# Side-Chain Replacements in a Nanobody Against a GNAT Family Acetyltransferase

The target was an acetyltransferase of the GNAT family from Eubacteriales.

Target sequence: MQQNISAIFFEQKRFVGYVYEENDEVLGCIFALCKISGSKEEIYINEMAVLPERQGHGIGKQLLNAVKDYSKEKGLAGIVLYTSEYAPAAKFYEKNGFKLSNGTICMYCEQ

Starting nanobody, numbered sequentially rather than by an antibody scheme: DVQLVESGGGLVQPGGSLRLSCAASESKSRILLMAWYRQGPGEQRELVAVITVAGNTNYADSVKGRFTISRDNAKNMVYLLMSNLRPEDTAVYYCNRNGRKPWGQGTQVTVSS

Co-folded model of the target and the binder:
Amino acid sequence: MQQNISAIFFEQKRFVGYVYEENDEVLGCIFALCKISGSKEEIYINEMAVLPERQGHGIGKQLLNAVKDYSKEKGLAGIVLYTSEYAPAAKFYEKNGFKLSNGTICMYCEQ
Amino acid sequence: DVQLVESGGGLVQPGGSLRLSCAASESKSRILLMAWYRQGPGEQRELVAVITVAGNTNYADSVKGRFTISRDNAKNMVYLLMSNLRPEDTAVYYCNRNGRKPWGQGTQVTVSS
């Protein structure tokens, strides 16, 4: 039906935020930062959350679509995120067109 | 009742500190996002700081390193600790969840010698 998305931007920080609301209640949010990688700019999703009792009703997809639309509008090279391979979120992103990055790995140093 | 009420503003000398508070109504809904905005004399309202449910924060460059946004989910409160205040920080400060109407009354911060 009608989109319930509002945007929050920090122009200097390349911050992109969207919230989903119904009846003046925020039910979900997505936050991202645009980062330059070489000669290209990509958008990195840092966080997406939907209230537990409202999950499974398409709110996450609408928030993700807002980020996809922003990326297209700005001509960004792509959308990047990091998530646990075993978390439910991985399946959500796969259903929405995300694939494992080819040739990139995540490394850490235990402290 | 989903009203947000700002408080904690006042008159302070340059270099001083203030802590602003944002009280959400008695709603038991989890707060997924809270943001502080400000509007100076003759200026447009601008986003100052944001905090998410996960505790991730982001700040306008003009306040980074001087302002700290925080939240207390048990009390349904969000705070903005402002340090090393400058005259250009003079503004009405608003808290908000979506960047849209309705806006509260705000709380006036005036930085003057």

Structures and binding effects alike were computed from models, and no experiment has tested them.

## 1. Leu33Tyr

The first mutant carried Leu33Tyr, in CDR1 of the binder. The starting design had no reliably modelled placement on the target, so the contacts of Leu33 could not be stated. With Leu33Tyr in place, binding to the target was predicted to be weaker than for the running best, which remained the starting design. Tyr33 had no dependable placement either, so the contacts offered no explanation.

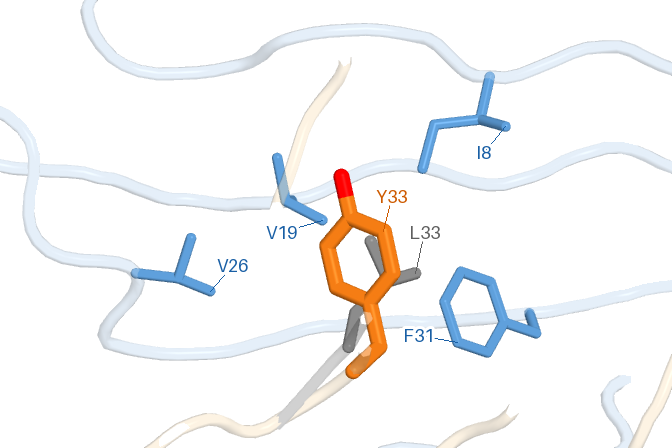
Leu33Tyr, with the old side chain in gray, the new one in orange and target residues Ile8, Val19, Val26 and Phe31 in blue. Only one of the repeated predictions is pictured each time, with dashes for its possible hydrogen bonds; the discussion ignores those that don't recur across predictions.

## 2. Thr52Ile

Thr52Ile changed a CDR2 residue of the starting design, exchanging a small hydroxyl-bearing side chain for a purely hydrophobic one. The contacts of Thr52 were still undefined. The Thr52Ile variant's predicted affinity for the target decreased, and the starting design was kept. The model again lacked a trustworthy pose. One plausible inference was that the lost hydroxyl mattered, since isoleucine cannot hydrogen-bond through its side chain.

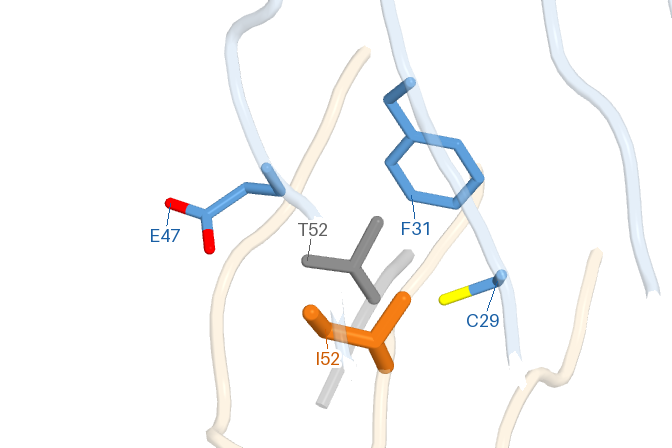
Thr52Ile, drawn with target residues Cys29, Phe31 and Glu47.

## 3. Ser29Tyr and Asn98Thr

This mutant joined a CDR1 replacement, Ser29Tyr, to a CDR3 replacement, Asn98Thr. Neither old residue had a defined contact in the starting design. Annotation for the binder: Ser29Tyr with Asn98Thr was predicted to make it bind the target far better, and the pair became the running best.

The model now settled into a clear interface. Tyr29 lay against the target's Glu25, Leu27, Leu51 and Glu53, while Thr98 rested on Val19 and Glu21. A likely reason was the larger contact surface of tyrosine compared with serine, though the two replacements were not separated.

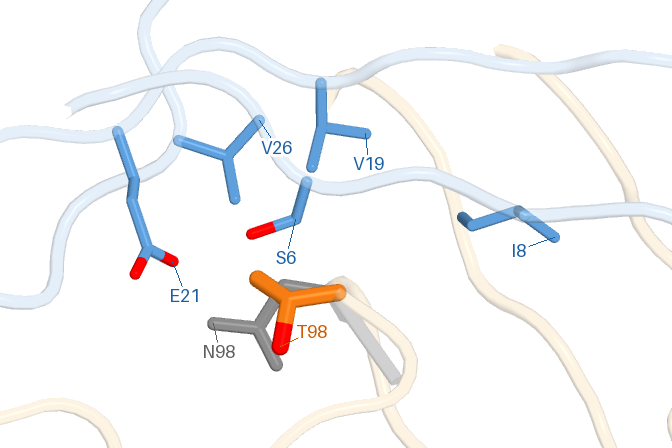
Asn98Thr, drawn with target residues Ser6, Ile8, Val19, Glu21 and Val26.

## 4. Leu32Met and Leu33Phe

Both replacements fell in CDR1. In the running best, Leu32 packed against the target's Val26, Leu27, Gly28 and Leu51, and Leu33 against Val19, Val26 and Phe31. The reading for Leu32Met with Leu33Phe was a probable large loss in affinity, so the running best was unchanged. The mutant no longer had a well-defined pose. Phenylalanine is bulkier than leucine and may have fitted poorly, but the model could not say which replacement did the harm.

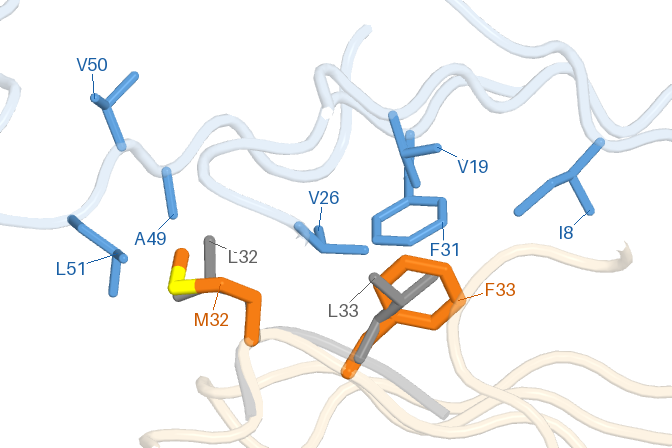
Leu32Met and Leu33Phe, drawn with target residues Ile8, Val19, Val26, Phe31, Ala49, Val50 and Leu51.

## 5. Thr52Ala

Thr52Ala returned to CDR2, this time with the contacts visible. Thr52 packed on the target's Phe31 and Glu47 and hydrogen-bonded to Glu47. With Thr52Ala in place, binding to the target was predicted to be weaker than for the running best, which was retained.

Ala52 still touched Phe31 but had lost both contacts with Glu47. The likely reason was the missing hydroxyl, a feature that isoleucine at this position had also lacked.

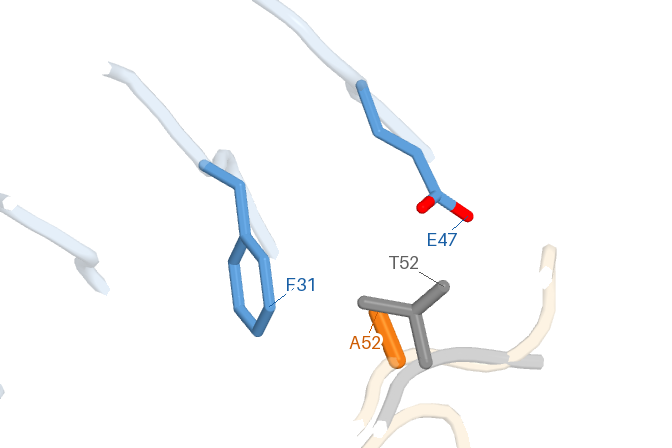
Thr52Ala, drawn with target residues Phe31 and Glu47.

## 6. Ser27Ala and Tyr59Met

Ser27 in CDR1 made only glancing contact with the target's Glu25, and Tyr59 in CDR2 was similarly light on Phe10 and Lys13. This mutant replaced them with alanine and methionine. The predicted affinity of the Ser27Ala and Tyr59Met variant was maintained, and the running best was carried forward unaltered.

Ala27 had no lasting contact, and Met59 kept the same light touch as tyrosine. Such marginal contacts probably contributed little. The salt bridge between the binder's Arg97 and the target's Glu25 was also absent from this model, which the unchanged prediction did not explain.

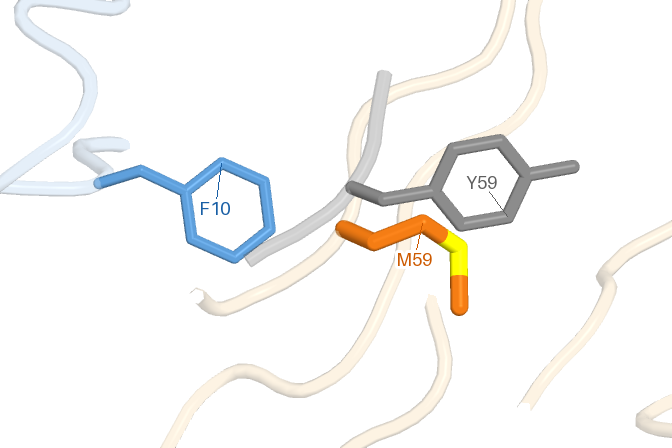
Tyr59Met, drawn with target residue Phe10.

## 7. Tyr29Phe and Thr98Ser

Here the two positions first changed together were trimmed: Tyr29Phe removed a hydroxyl and Thr98Ser a methyl group. Tyr29 lay on the target's Glu25, Leu27, Leu51 and Glu53, and Thr98 on Val19 and Glu21. Annotation for the binder: Tyr29Phe with Thr98Ser was predicted to make it bind the target far worse, so the running best stood.

Neither new residue could be placed with confidence. Phenylalanine kept the ring but lost the polar group near two glutamates, which may have counted, although the smaller serine could equally have been responsible.

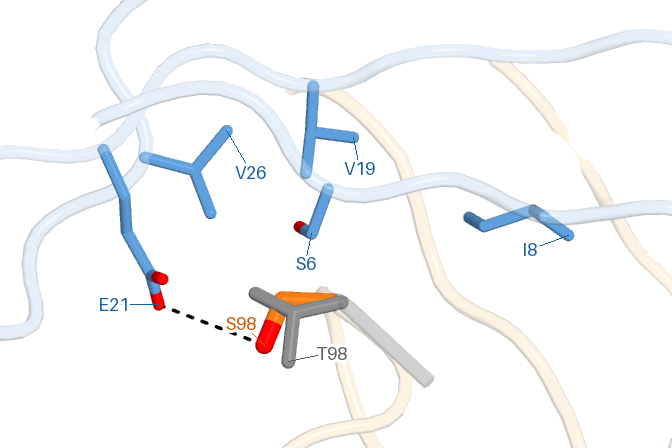
Thr98Ser, drawn with target residues Ser6, Ile8, Val19, Glu21 and Val26.

## 8. Leu32Tyr and Arg100His

Leu32, in CDR1, packed on the target's Val26, Leu27, Gly28 and Leu51. Arg100, in CDR3, packed on and hydrogen-bonded to Ser6. The replacements were Leu32Tyr and Arg100His. The reading was a probable loss in affinity, and a large one, so the running best was not replaced.

The modelled interface became uncertain. A bulkier, more polar tyrosine among mainly hydrophobic neighbors was one possible cause, and the shorter histidine another.

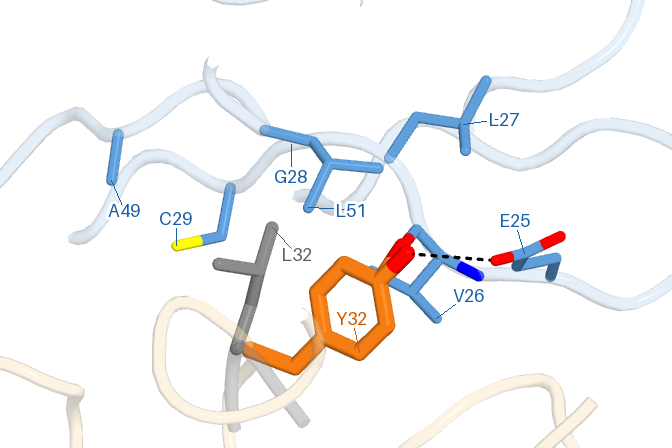
Leu32Tyr, drawn with target residues Glu25, Val26, Leu27, Gly28, Cys29, Ala49 and Leu51.

## 9. Tyr59Arg and Arg97Ser

Tyr59 again made slight contact with the target's Phe10 and Lys13. Arg97, in CDR3, did more: its side chain hydrogen-bonded to the backbone of Asp24, formed a salt bridge with Glu25 and packed on Val26. With Tyr59Arg and Arg97Ser in place, binding to the target was predicted to be weaker than for the running best, which was kept.

Arg59 touched the same two residues as tyrosine, whereas Ser97 only brushed Ile8, Val19 and Val26. The lost charge pairing at position 97 was a reasonable explanation, though the mutant did not isolate it.

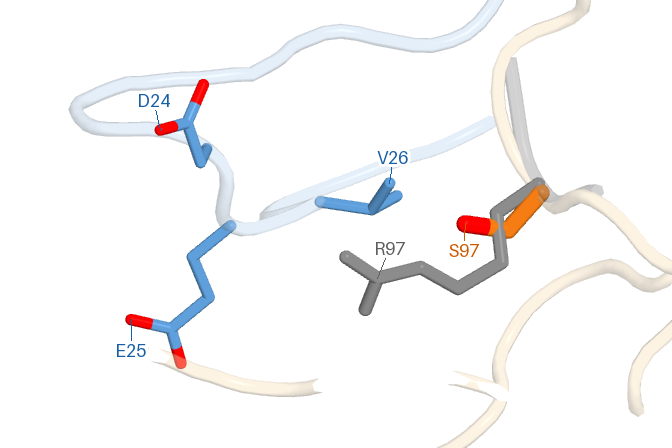
Arg97Ser, drawn with target residues Asp24, Glu25 and Val26.

## 10. Val50Trp and Ala54His

Both replacements enlarged CDR2 side chains. Val50 packed on three aromatic target residues, Phe10, Phe15 and Phe31, while Ala54 only grazed Glu47. The predicted affinity of the Val50Trp and Ala54His variant decreased greatly, leaving the running best as it was. No credible placement emerged for either new residue. Tryptophan is far larger than valine and may not have fitted the same space, but histidine could have contributed.

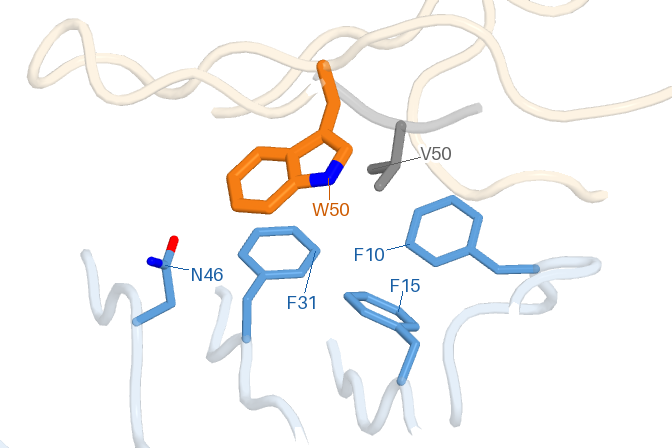
Val50Trp, drawn with target residues Phe10, Phe15, Phe31 and Asn46.

## 11. Ala54Gly and Asn58Leu

Ala54 touched the target's Glu47 lightly, and Asn58, also in CDR2, packed on Phe10 and Phe15. The replacements were Ala54Gly and Asn58Leu. Annotation for the binder: this pair was predicted to make it bind the target far better, and the mutant became the running best.

Gly54 gained a hydrogen bond from its backbone to Glu47, and Leu58 still packed on the two phenylalanines. A hydrophobic side chain plausibly suited those aromatic rings better than asparagine, but the gain belonged to the pair.

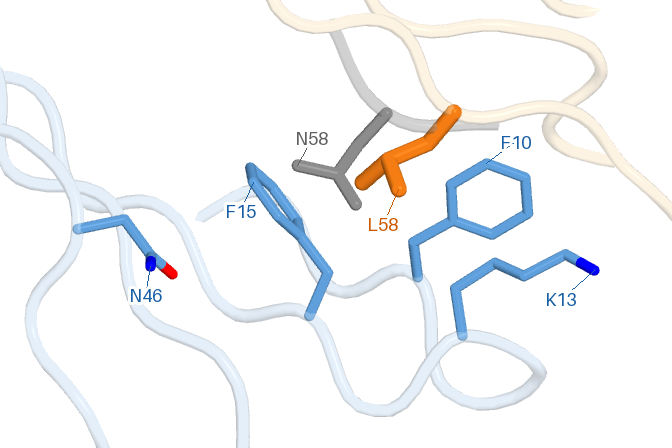
Asn58Leu, drawn with target residues Phe10, Lys13, Phe15 and Asn46.

## 12. Gly99Arg

Gly99, in CDR3, sat in slight contact with the target's Ala7 and Ile8. Gly99Arg put a long, charged side chain there. The reading was a probable loss in affinity, and the running best was unchanged.

Arg99 made only faint contact with Ala7, and the backbone hydrogen bond from the binder's Thr98 to Ser6 disappeared. The likely reason was that a large charged group gained nothing beside small or hydrophobic target residues.

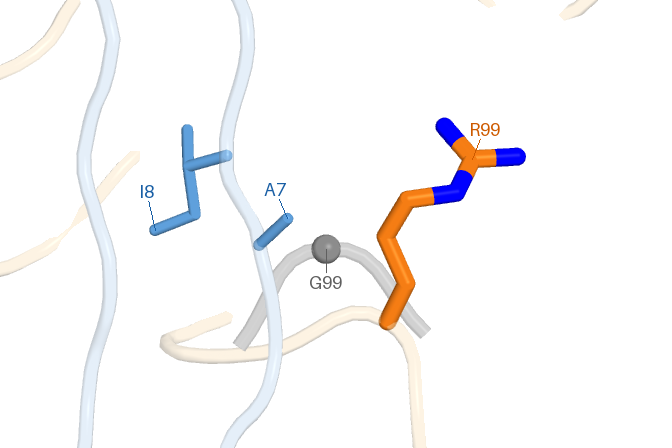
Gly99Arg, drawn with target residues Ala7 and Ile8.

## 13. Leu33Lys and Val50Arg

This mutant placed positive charges at two hydrophobic positions. In the running best, Leu33 packed on the target's Phe31 and Val50 on Phe10. With Leu33Lys and Val50Arg in place, binding to the target was predicted to be much weaker than for the running best, which was retained. The pose was no longer dependable. Burying charge against hydrophobic residues is generally costly, and that probably applied to one or both replacements.

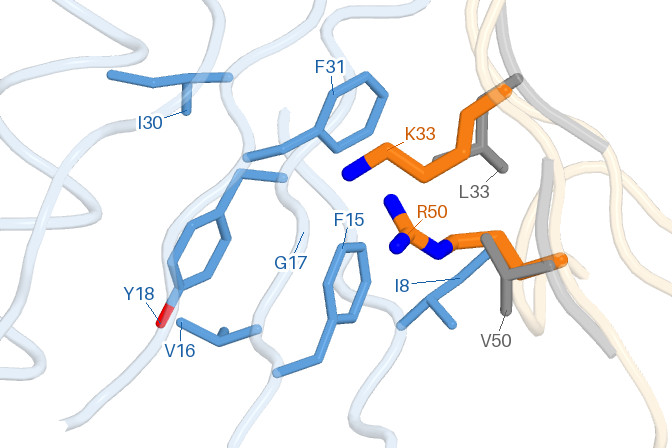
Leu33Lys and Val50Arg, laid onto the earlier design's pose, with target residues Ile8, Phe15, Val16, Gly17, Tyr18, Ile30 and Phe31.

## 14. Val53Ala and Arg97Gln

Val53, in CDR2, packed on the target's Cys29. Arg97 held its hydrogen bond to the backbone of Asp24, its salt bridge with Glu25 and its packing on Val26. The replacements were Val53Ala and Arg97Gln. The variant's predicted affinity for the target decreased, so the running best was kept.

Ala53 only skimmed Glu47, and Gln97 retained just the packing on Val26. Glutamine is uncharged and cannot form a salt bridge, a likely part of the loss, with the smaller alanine a possible contributor.

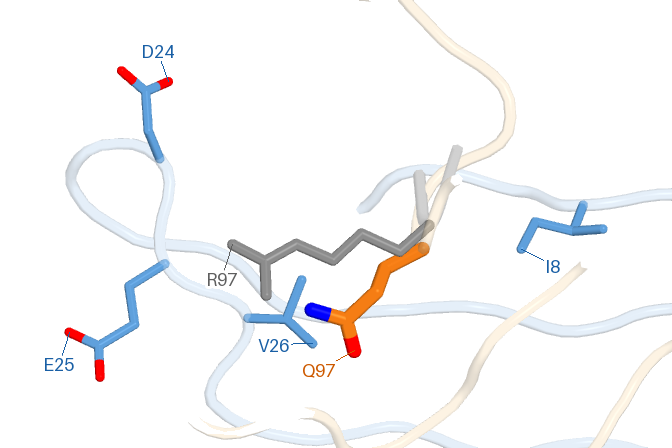
Arg97Gln, drawn with target residues Ile8, Asp24, Glu25 and Val26.

## 15. Gly55Leu

Gly55, in CDR2, had no lasting contact with the target. Gly55Leu added a hydrophobic side chain there. Annotation for the binder: Gly55Leu was predicted to make it bind the target better, and it became the running best.

Leu55 made no lasting contact either. Some neighbors shifted, with Thr52 now packing on Glu47 and Val50 on Phe15, while other contacts were lost. The contacts did not clearly explain the gain.

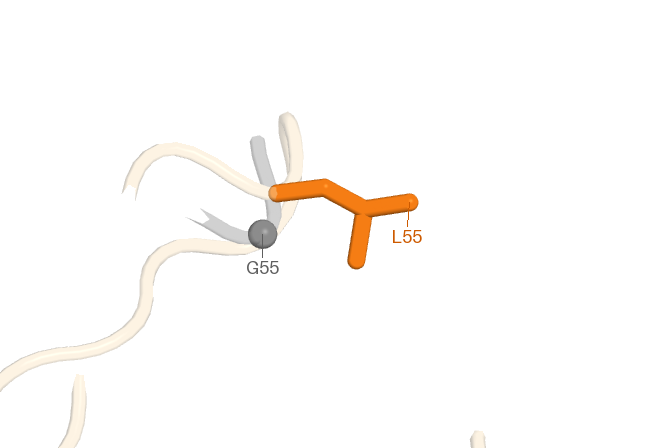
Gly55Leu, with no target residue close enough to be drawn.

## 16. Gly54Ala and Arg100Ile

Gly54 made its backbone hydrogen bond to the target's Glu47. Arg100 packed on Ser6 and formed a salt bridge with Glu21. The mutant carried Gly54Ala and Arg100Ile. The reading was a probable large loss in affinity, and the running best stayed in place. The model lost its definite pose. Isoleucine has no charge with which to pair with Glu21, a likely factor, though the change at position 54 was not ruled out.

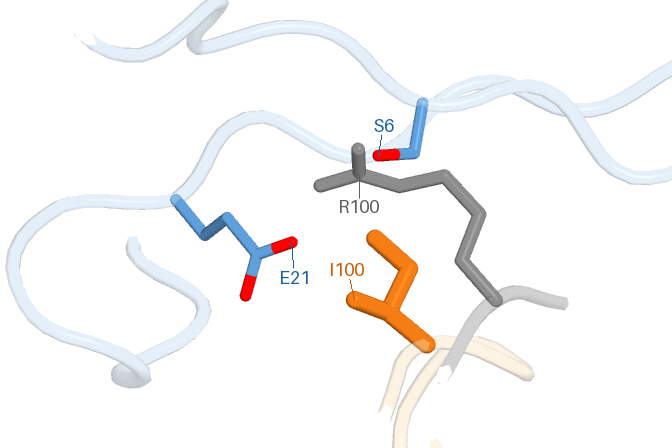
Arg100Ile, drawn with target residues Ser6 and Glu21.

## 17. Tyr29Asp and Leu33Asp

Both replacements introduced negative charge into CDR1. Tyr29 packed on the target's Glu25, Leu27, Leu51 and Glu53, and Leu33 on Val19 and Cys29. With Tyr29Asp and Leu33Asp in place, binding to the target was predicted to be far weaker than for the running best, which was not displaced. Neither aspartate had a reliable placement. Repulsion from the two glutamates near position 29 was a probable contributor, as was charge placed among the hydrophobic neighbors of position 33.

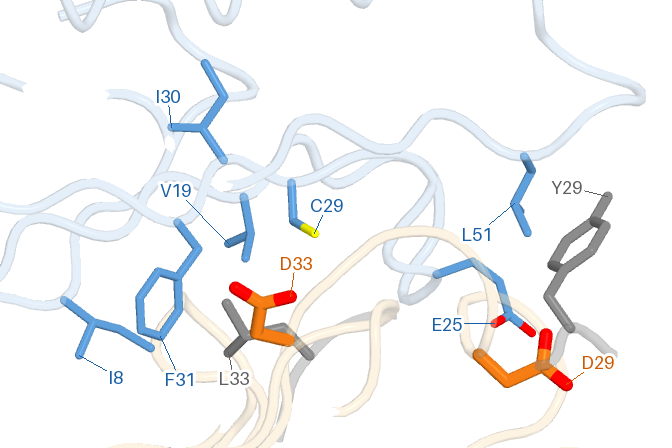
Tyr29Asp and Leu33Asp, laid onto the earlier design's pose, with target residues Ile8, Val19, Glu25, Cys29, Ile30, Phe31 and Leu51.

## The final design

The Gly55Leu mutant was the overall best. It combined Ser29Tyr, Asn98Thr, Ala54Gly, Asn58Leu and Gly55Leu, and was predicted to bind far better than the starting design.

Final nanobody: DVQLVESGGGLVQPGGSLRLSCAASESKYRILLMAWYRQGPGEQRELVAVITVGLNTLYADSVKGRFTISRDNAKNMVYLLMSNLRPEDTAVYYCNRTGRKPWGQGTQVTVSS

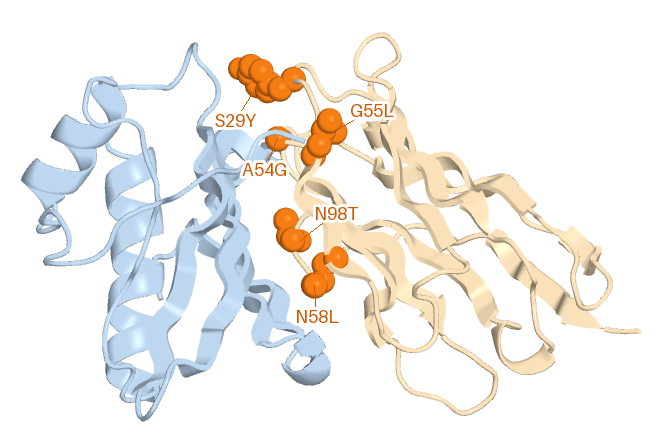
The whole final complex, with the target in pale blue, the binder in pale orange and the side chains that differ from the start as orange spheres.

## What this target wanted from a binder

The predictions favored a hydrophobic center with polar and charged contacts around it. Leucine was favored at binder positions 32 and 33, near the target's Val19, Val26, Leu27, Cys29 and Leu51. Every replacement tried there was predicted to weaken binding, although only Leu33Tyr was tested alone. Valine suited position 50, beside Phe15; tryptophan and arginine both fared much worse, each with a partner change. Leucine at position 58 suited Phe10 and Phe15, but arrived together with Gly54.

Around this center, Thr52 had the clearest support: alanine and isoleucine each lowered the prediction alone, consistent with a need for its hydroxyl near Glu47. The predictions also favored Arg97 beside Asp24 and Glu25, and Arg100 beside Glu21, though their replacements always came in pairs. Tyr29 and Thr98 entered together and were trimmed together, so their separate values stayed open.

Glycine was favored at position 99, where arginine alone was worse, and probably at 54. Leucine at 55 helped without an evident contact. Positions 27 and 59 seemed more tolerant. The main things to avoid were charge or excess bulk in the hydrophobic center, negative charge near the target's glutamates, and the loss of arginines that pair with them.